Designing an antibody Fv against Ricinus communis agglutinin

The target is the ricin B-type lectin domain of Ricinus communis agglutinin, whose residues appear without a prefix: PEPIVRIVGRNGLCVDVTGEEFFDGNPIQLWPCKSNTDWNQLWTLRKDSTIRSNGKCLTISKSSPRQQVVIYNCSTATVGATRWQIWDNRTIINPRSGLVLAATSGNSGTKLTVQTNIYAVSQGWLPT

The starting Fv, with heavy (H:) and light (L:) chains each numbered sequentially: VH: QITLKESGPTLVKPTQTLTLTCTFSGFSLSTPVSTRSWIRQPPGKALEWLASIYDDDEKDYNPSLKSRLTVTKDTSKNQVVLTMTNMDPVDTATYYCAREGPFGEKYWGQGTLVTVSS VL: DIQMTQSPSSLSTSVGDRVTITCRASQDIRISLAWYQQKPGKAPKLLIYDADILKSGVASRFSGSGSGTDFTFTISSLQPEDVATYFCQQDFDSSWTFGQGTKLEIK

Structure prediction before any mutation:
């Protein structure tokens, strides 16, 4: 089976679907890690390179730095927007754009973006 | 059925402040992952980006014009407003608003010609 | 500021011909490039975004390719309705810059 993980980033906060709402385009945020079964912090690492919560995909909204990462229908998102590689050095990269998952602030509620990879603390992620 | 419509004066005197409003229909400005931008095109010349405003109210401005530009949005009215100070005849152009949606798709208004002359 | 240099500035060719237009960015913009068509008196029409993604409803004879600094726009078989000015646009760093345009005519 494909692993189901929480993804921990800066300040020990988790990748979270904002407000437990799964409408297409809803922002992904940093949030205190939950210990319950709420699915908005549980991510299935699929063999097709998608990262899914409640059946929807972690998705770049645009192939430009500073642009938000959102939850989106895996079938209707544009080509390559839903694919990620998780590298051993804690980088999560979208291969088509070459941009990496980032949290530019360490505060709860910080919306996640994609950025140019500079291996900063803002760009380090640990699946657990 | 997304539509964008620019409104404002078509004639402005030199040194005056131009205020243009872009009104959106077919969606709400509170929709996530939405960027609104202003672009102008002087007659016979290339397009020039002026400013963008994001869902989180962050703003980006063309560096060469930044001191003269302000962009704001009013989600209750579904409007984005551009203010440009100290207008000059070289600023005569068609001014467009544009919406950028998910995945880089772009929608443009029809544009409004603004002439700067005494 | 990222400069976009477009070539050629004008092009005259025959119906059915393959048309190639290029844009070069002054720095690496990865895939953050769009192609537009603009007819006189009209707003620009987006044809291609993210370098090679065709916008819904745009004819399949239009295509784009490239990444980094060098990008190519192609019309596989020119049609009479394709007479227009074509230009590229980058949005890599949240500022937009546009190519100066290529005026396409049928001889």
């Amino acid at each position: 089976p494909e692993p189901i993980v929480r993804i921990v980033g800066r300040n020990g906060l988790c990748v979270d679907v904002t407000g437990e709402e799964f409408f297409d385009g809803n922002p992904i945020q940093l949030w205190p890690c939950k210990s319950n079964t709420d699915w908005n912090q549980l991510w299935t690492l699929r063999k097709d390179s998608t990262i899914r919560s409640n059946g929807k995909c972690l998705t770049i909204s645009k192939s430009s730095p500073r642009q938000q990462v959102v939850i989106y229908n895996c079938s209707t998102a544009t080509v390559g927007a839903t694919r990620w590689q998780i590298w051993d050095n804690r980088t999560i990269i979208n291969p088509r754009s070459g941009l990496v998952l980032a949290a530019t602030s360490g505060n709860s509620g910080t919306k996640l973006t994609v950025q140019t990879n500079i291996y900063a603390v803002s760009q380090g992620w640990l699946p657990t | 059925q997304i539509t964008l419509k620019e409104s404002g004066p078509t004639l402005v005197k030199p040194t005056q402040t131009l205020t243009l409003t872009c009104t959106f229909s077919g969606f709400s400005l509170s929709t996530p992952v939405s960027t609104r931008s202003w672009i102008r095109q002087p007659p016979g010349k290339a397009l020039e980006w002026l400013a963008s405003i994001y869902d989180d109210d962050e703003k980006d401005y063309n560096p060469s014009l930044k001191s003269r530009l302000t962009v704001t949005k009013d989600t209750s009215k579904n409007q984005v407003v551009l203010t440009m100070t100290n207008m000059d005849p070289v600023d005569t152009a068609t001014y467009y608003c544009a919406r950028e949606g998910p995945f880089g798709e772009k929608y443009w208004g029809q544009g409004t010609l603004v002439t700067v002359s005494s | 500021d990222i400069q976009m240099t477009q070539s050629p500035s004008s092009l005259s060719t025959s119906v059915g011909d393959r048309v190639t237009i290029t844009c070069r960015a002054s720095q690496d913009i990865r895939i953050s490039l769009a192609w537009y068509q603009q007819k006189p008196g009209k707003a620009p029409k987006l044809l291609i975004y993210d370098a090679d993604i065709l916008k819904s409803g745009v004819a399949s004879r239009f295509s784009g390719s490239g990444s980094g600094t060098d990008f190519t726009f192609t019309i596989s078989s020119l049609q009479p309705e394709d007479v227009a000015t074509y230009f590229c646009q980058q949005d890599f760093d949240s500022s937009w810059t546009f190519g100066q345009g290529t005026k396409l005519e049928i001889k």

All structures, and all verdicts on whether a mutation strengthens, weakens or maintains binding, are computed rather than measured.

Step 1. With the starting design as the reference, what do H:F103I in CDR-H3 and L:I31F in CDR-L1 do together?

Result: The pair ranks worse and is dropped. One loop loses an aromatic ring while the other gains one, but neither design can be placed reliably on the target, so contacts offer no explanation.

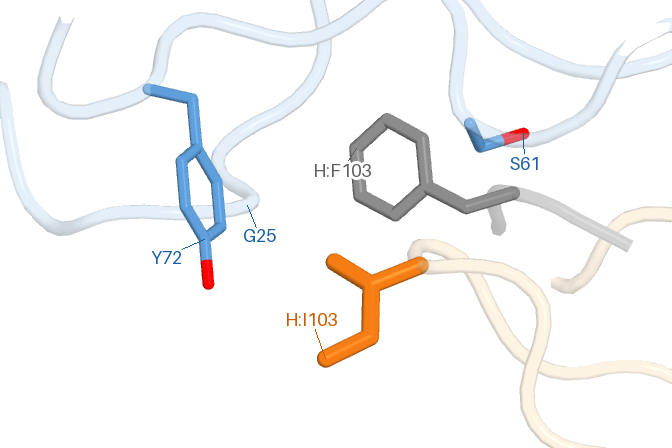
H:F103I near target G25, S61 and Y72, with the old binder laid onto the new pose, the old side chain gray, the new one orange and target residues blue. The close-ups each come from a single predicted structure, whose polar contacts are dashed; the description keeps to bonds found in a majority of the models.

Step 2. How does H:P32S in CDR-H1 fare alongside H:G104L in CDR-H3?

Result: This is a predicted loss, and the reference stands. Replacing a rigid proline and a flexible glycine could alter both loop shapes, though there is no trustworthy pose against which to check that idea.

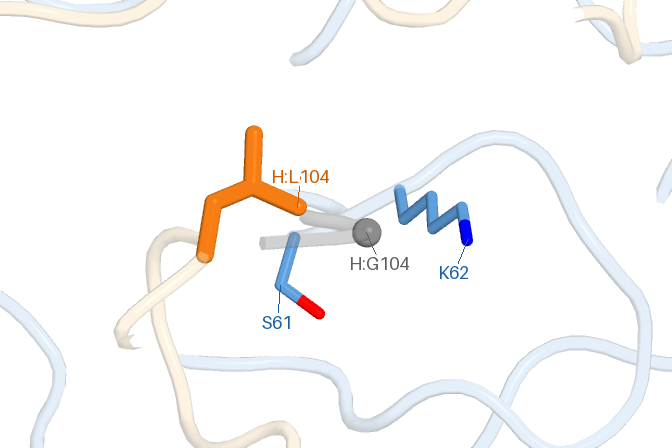
H:G104L beside target S61 and K62, with the old binder overlaid on the new pose.

Step 3. What happens when H:E100Q removes a negative charge from CDR-H3?

Result: The mutation is predicted to be neutral and is not kept. Glutamine preserves glutamate's approximate size, but the binding mode stays uncertain, so little can be inferred about the charge.

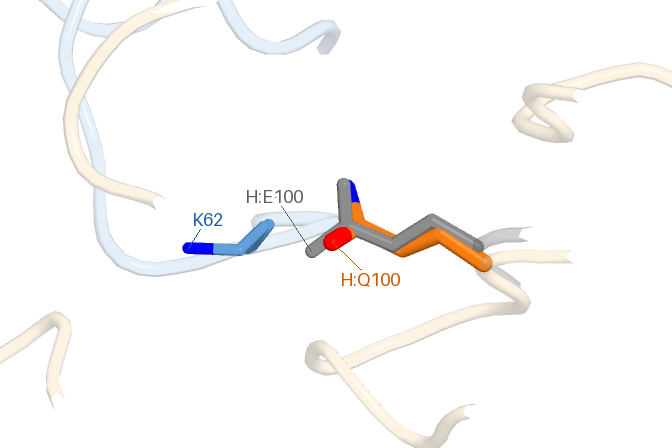
H:E100Q shown with target K62.

Step 4. How does L:F92V in CDR-L3 compare with the reference?

Result: It ranks worse, so phenylalanine stays. Valine offers less hydrophobic surface, which may matter, but neither complex is defined well enough to identify a lost contact.

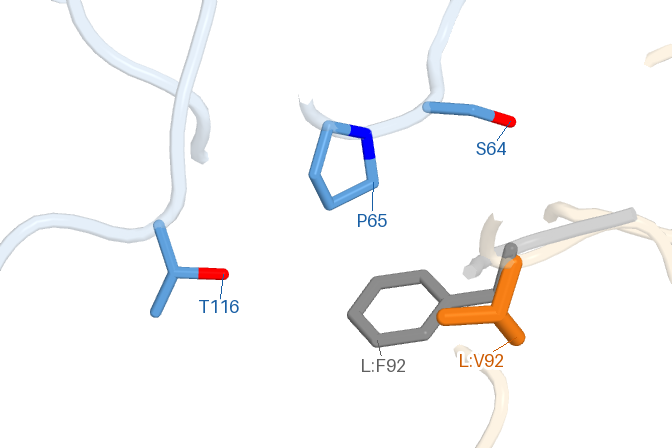
L:F92V near target S64, P65 and T116.

Step 5. What is the effect of L:I53L in CDR-L2?

Result: It is a predicted gain and becomes the reference. The Fv now adopts a credible pose, with L:L53 resting against target T78. Leucine branches farther from the backbone than isoleucine, and that shape may fit the threonine better, although the old residue's contacts are unknown.

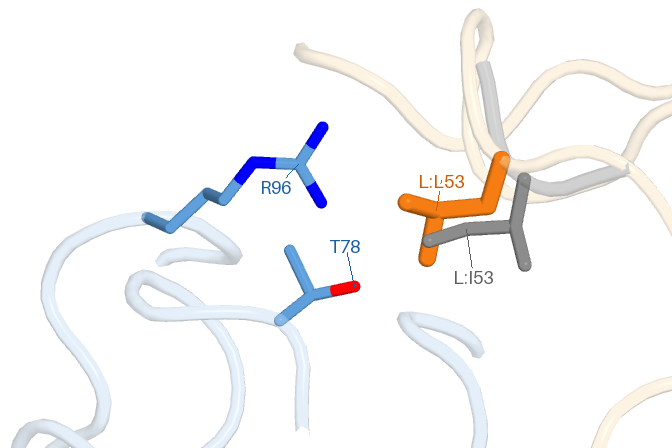
L:I53L near target T78 and R96, with the old binder superimposed on the new pose.

Step 6. With L:L53 in place, what does H:E100T do in CDR-H3?

Result: The ranking is about the same, and glutamate is retained. Its salt bridge to target K62 gives way to threonine packing, and the pose shifts. H:P32 gains contact with G25 and Y72, H:P102 forms a backbone-to-backbone hydrogen bond with K62, and the positive H:K106 no longer lies near that lysine. Meanwhile H:Y54 leaves R66 and L:L53 leaves T78. These changes plausibly cancel out.

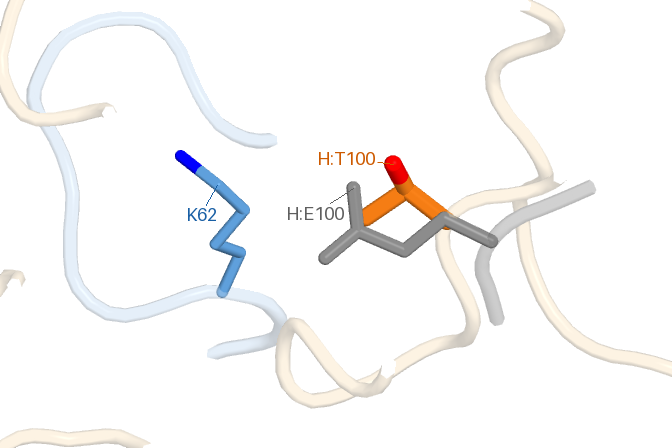
H:E100T beside target K62, with the old binder laid onto the new pose.

Step 7. What follows from enlarging a CDR-H2 aromatic with H:Y54W?

Result: The mutation is predicted to be deleterious and is discarded. The tyrosine lies against target R66, whereas the tryptophan variant has no dependable pose. The larger ring may be hard to accommodate beside the arginine.

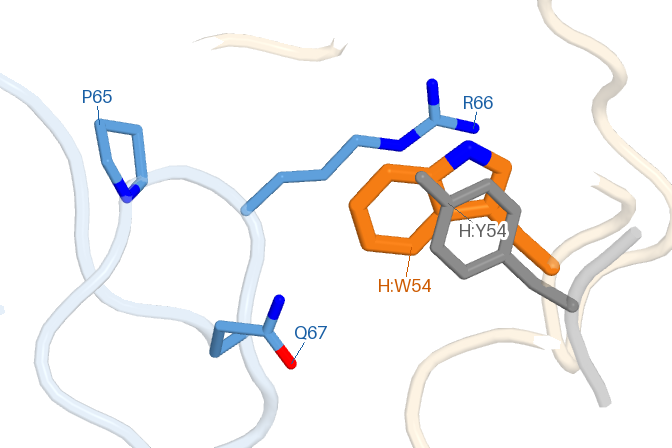
H:Y54W near target P65, R66 and Q67, with the old binder overlaid on the new pose.

Step 8. How do H:P32Q in CDR-H1 and H:F103V in CDR-H3 perform together?

Result: They rank worse, leaving the reference unchanged. H:P32 packs against target P27, and H:F103 against S61, V70 and Y72; after mutation the placement becomes uncertain. Valine probably cannot cover this largely hydrophobic patch as a ring does. That agrees with the isoleucine in step 1, but both steps include a second mutation that could be responsible.

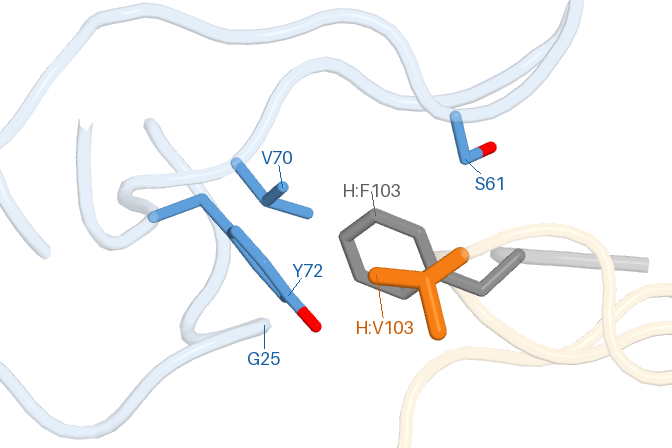
H:F103V with target G25, S61, V70 and Y72.

Step 9. What comes of introducing two histidines, H:S34H in CDR-H1 and L:D50H in CDR-L2?

Result: The outcome is a predicted loss, and neither is kept. H:S34 has no consistent target partner. L:D50, however, sits against K62 and S63, hydrogen-bonds to the backbone and side chain of S63, and bonds to R96 through its own backbone. The variant loses its defined pose. A bulkier, mostly uncharged histidine may disrupt this polar network, though the heavy-chain mutation could also contribute.

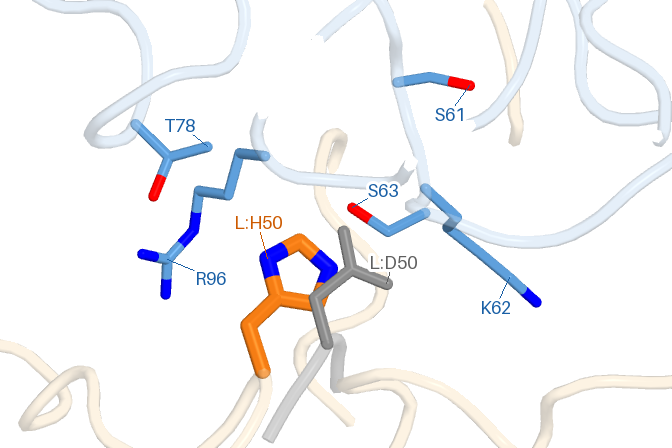
L:D50H among target S61, K62, S63, T78 and R96.

Step 10. Where does the combination of H:E58Y in CDR-H2 and L:S94T in CDR-L3 rank?

Result: It ranks worse and is set aside. In the reference, H:E58 forms a salt bridge with target R66, while L:S94 only grazes P65 and R66. The variant cannot be positioned with confidence. Tyrosine's lack of a negative charge is a plausible cause, but cannot be separated from threonine's added methyl group.

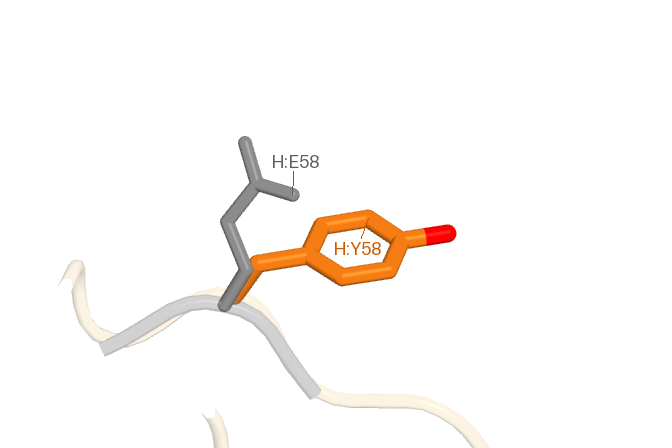
H:E58Y with the old binder laid onto the new pose and no target residue close enough to draw.

Step 11. What happens when H:V33G removes a side chain from CDR-H1?

Result: This is predicted to be deleterious, so valine stays. It merely brushes target Q68, yet without it the pose becomes unreliable. So light a contact hardly explains the loss; glycine may instead loosen the loop.

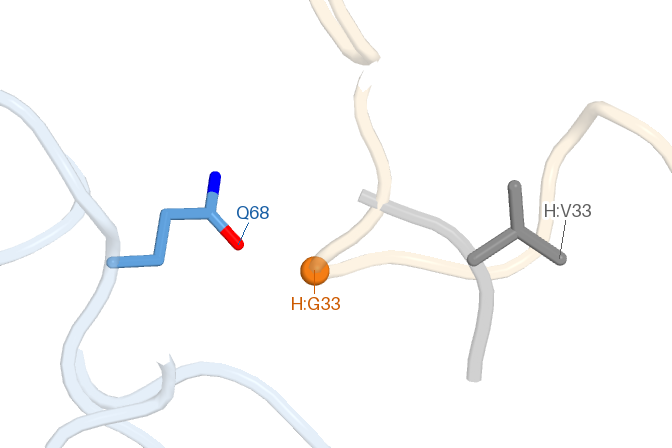
H:V33G near target Q68, with the old binder superimposed on the new pose.

Step 12. How does the design respond to H:P102I in CDR-H3?

Result: It ranks better, and the mutation joins L:I53L in the reference. Proline scarcely reaches target S61, whereas isoleucine packs against both S61 and Y72. Extra nonpolar contact with the tyrosine is a likely reason, perhaps helped by a less constrained backbone.

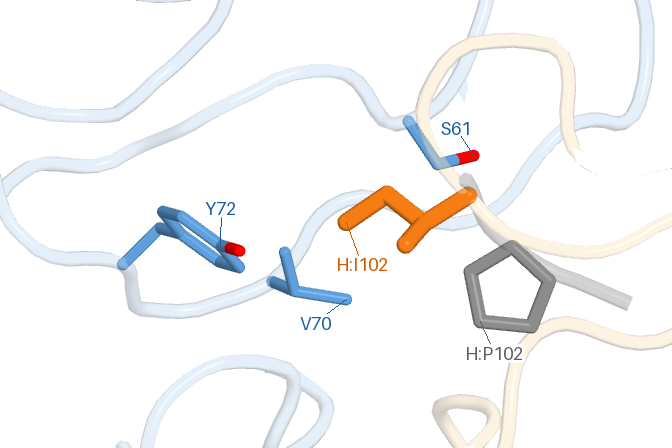
H:P102I beside target S61, V70 and Y72.

Step 13. What do H:E105D in CDR-H3 and L:S94P in CDR-L3 do as a pair?

Result: They give a predicted gain, and both are carried forward. Neither acid at H:105 holds a steady target contact. Proline at L:94 turns serine's glancing approach to P65 and R66 into packing against R66. Elsewhere, L:S32 gains a hydrogen bond to S64 and L:D91 settles against K62, while H:V33 loses its contact with Q68 and H:D60 its salt bridge to R66. Proline may hold CDR-L3 in a suitable shape, but the shorter acid could act indirectly, so the credit belongs to the pair.

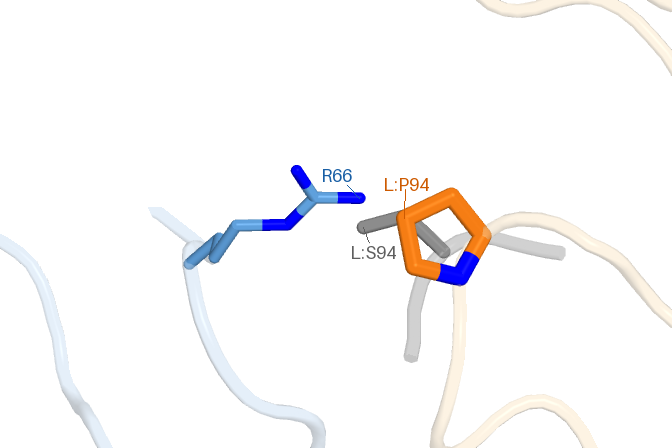
L:S94P next to target R66, with the old binder overlaid on the new pose.

Step 14. How does H:E100T in CDR-H3 fare when joined by L:F92W in CDR-L3?

Result: The pair is predicted to be neutral and is not adopted. Tryptophan extends phenylalanine's contact with target P65 to include S64 and L99, while threonine gives up the salt bridge and most of the packing with K62. H:D60 regains its salt bridge to R66, and H:I102 gains a backbone hydrogen bond to K62 and trades Y72 for V70. H:F103 loses its backbone bond to S61, and H:K106 is no longer close to the like charge of K62. Gains and losses again appear to balance.

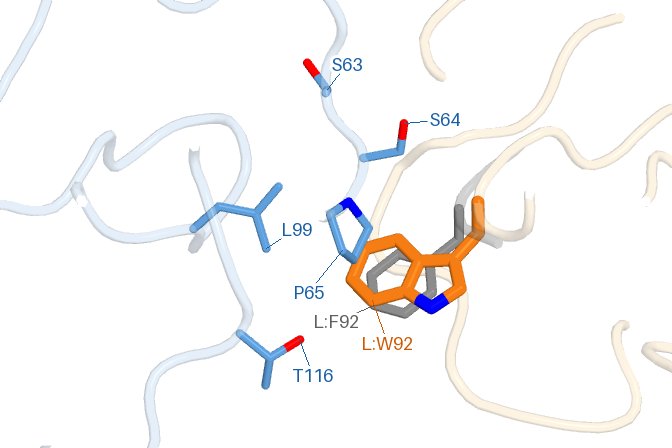
L:F92W with target S63, S64, P65, L99 and T116.

Step 15. What if L:F92W is paired with L:S32A in CDR-L1?

Result: This combination is predicted to be beneficial and becomes the reference. Alanine gives up serine's hydrogen bonds to target S64 and the S63 backbone, touching both residues only lightly. Tryptophan keeps the P65 contact and adds L99. The wider hydrophobic contact may outweigh the lost bonds, or alanine may make room for the larger ring. Neither mutation is tested alone, and step 14 shows that tryptophan does not guarantee a gain.

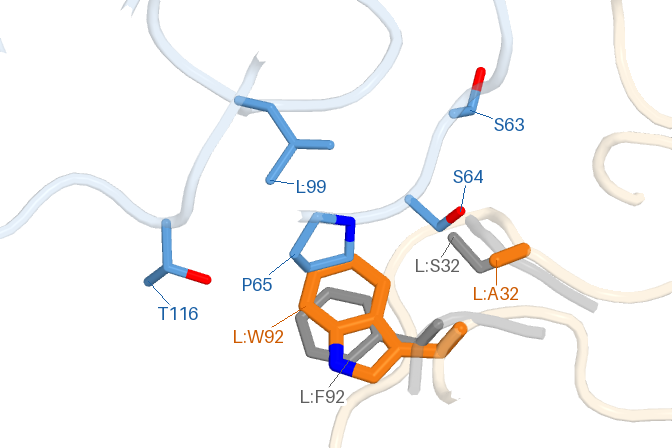
L:F92W and L:S32A near target S63, S64, P65, L99 and T116.

The best design carries H:P102I, H:E105D, L:S32A, L:I53L, L:F92W and L:S94P, and ranks far better than the start, with a confidently predicted interface: VH: QITLKESGPTLVKPTQTLTLTCTFSGFSLSTPVSTRSWIRQPPGKALEWLASIYDDDEKDYNPSLKSRLTVTKDTSKNQVVLTMTNMDPVDTATYYCAREGIFGDKYWGQGTLVTVSS VL: DIQMTQSPSSLSTSVGDRVTITCRASQDIRIALAWYQQKPGKAPKLLIYDADLLKSGVASRFSGSGSGTDFTFTISSLQPEDVATYFCQQDWDPSWTFGQGTKLEIK

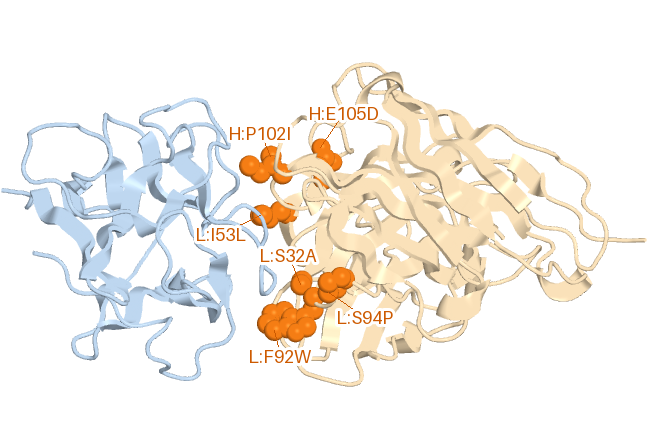
The whole final complex, with the target pale blue, the binder pale orange and side chains that differ from the start as orange spheres.

Against this target, the predictions favor hydrophobic packing around a polar center. In CDR-H3, they favor isoleucine at H:102 against target S61 and Y72, and an aromatic at H:103, where phenylalanine covers T59, S61, Y72, A77, T78 and A81 and shares a backbone hydrogen bond with S61. In the light chain, leucine suits L:53, which in the final model lies against V79 and R96 while framework L:Y49 packs against and hydrogen-bonds to T78. Tryptophan at L:92, over P65 and L99, is favored together with alanine at L:32, as is proline at L:94 together with aspartate at H:105.

The modelled polar contacts call for acids. H:E100 and L:D91 form salt bridges with target K62, offsetting nearby H:K106, although replacing H:E100 is predicted to be neutral. L:D52 pairs with R96, and L:D50 hydrogen-bonds to S63. Alongside them, L:I31 packs against S63, R96 and S97, and L:R30 bonds to the G98 backbone.

The predictions argue against valine at L:92, glycine at H:33 and tryptophan at H:54. With less certainty, because the evidence comes from paired mutations, they also discourage shrinking H:F103 or replacing the acids L:D50 and H:E58 with aromatic rings.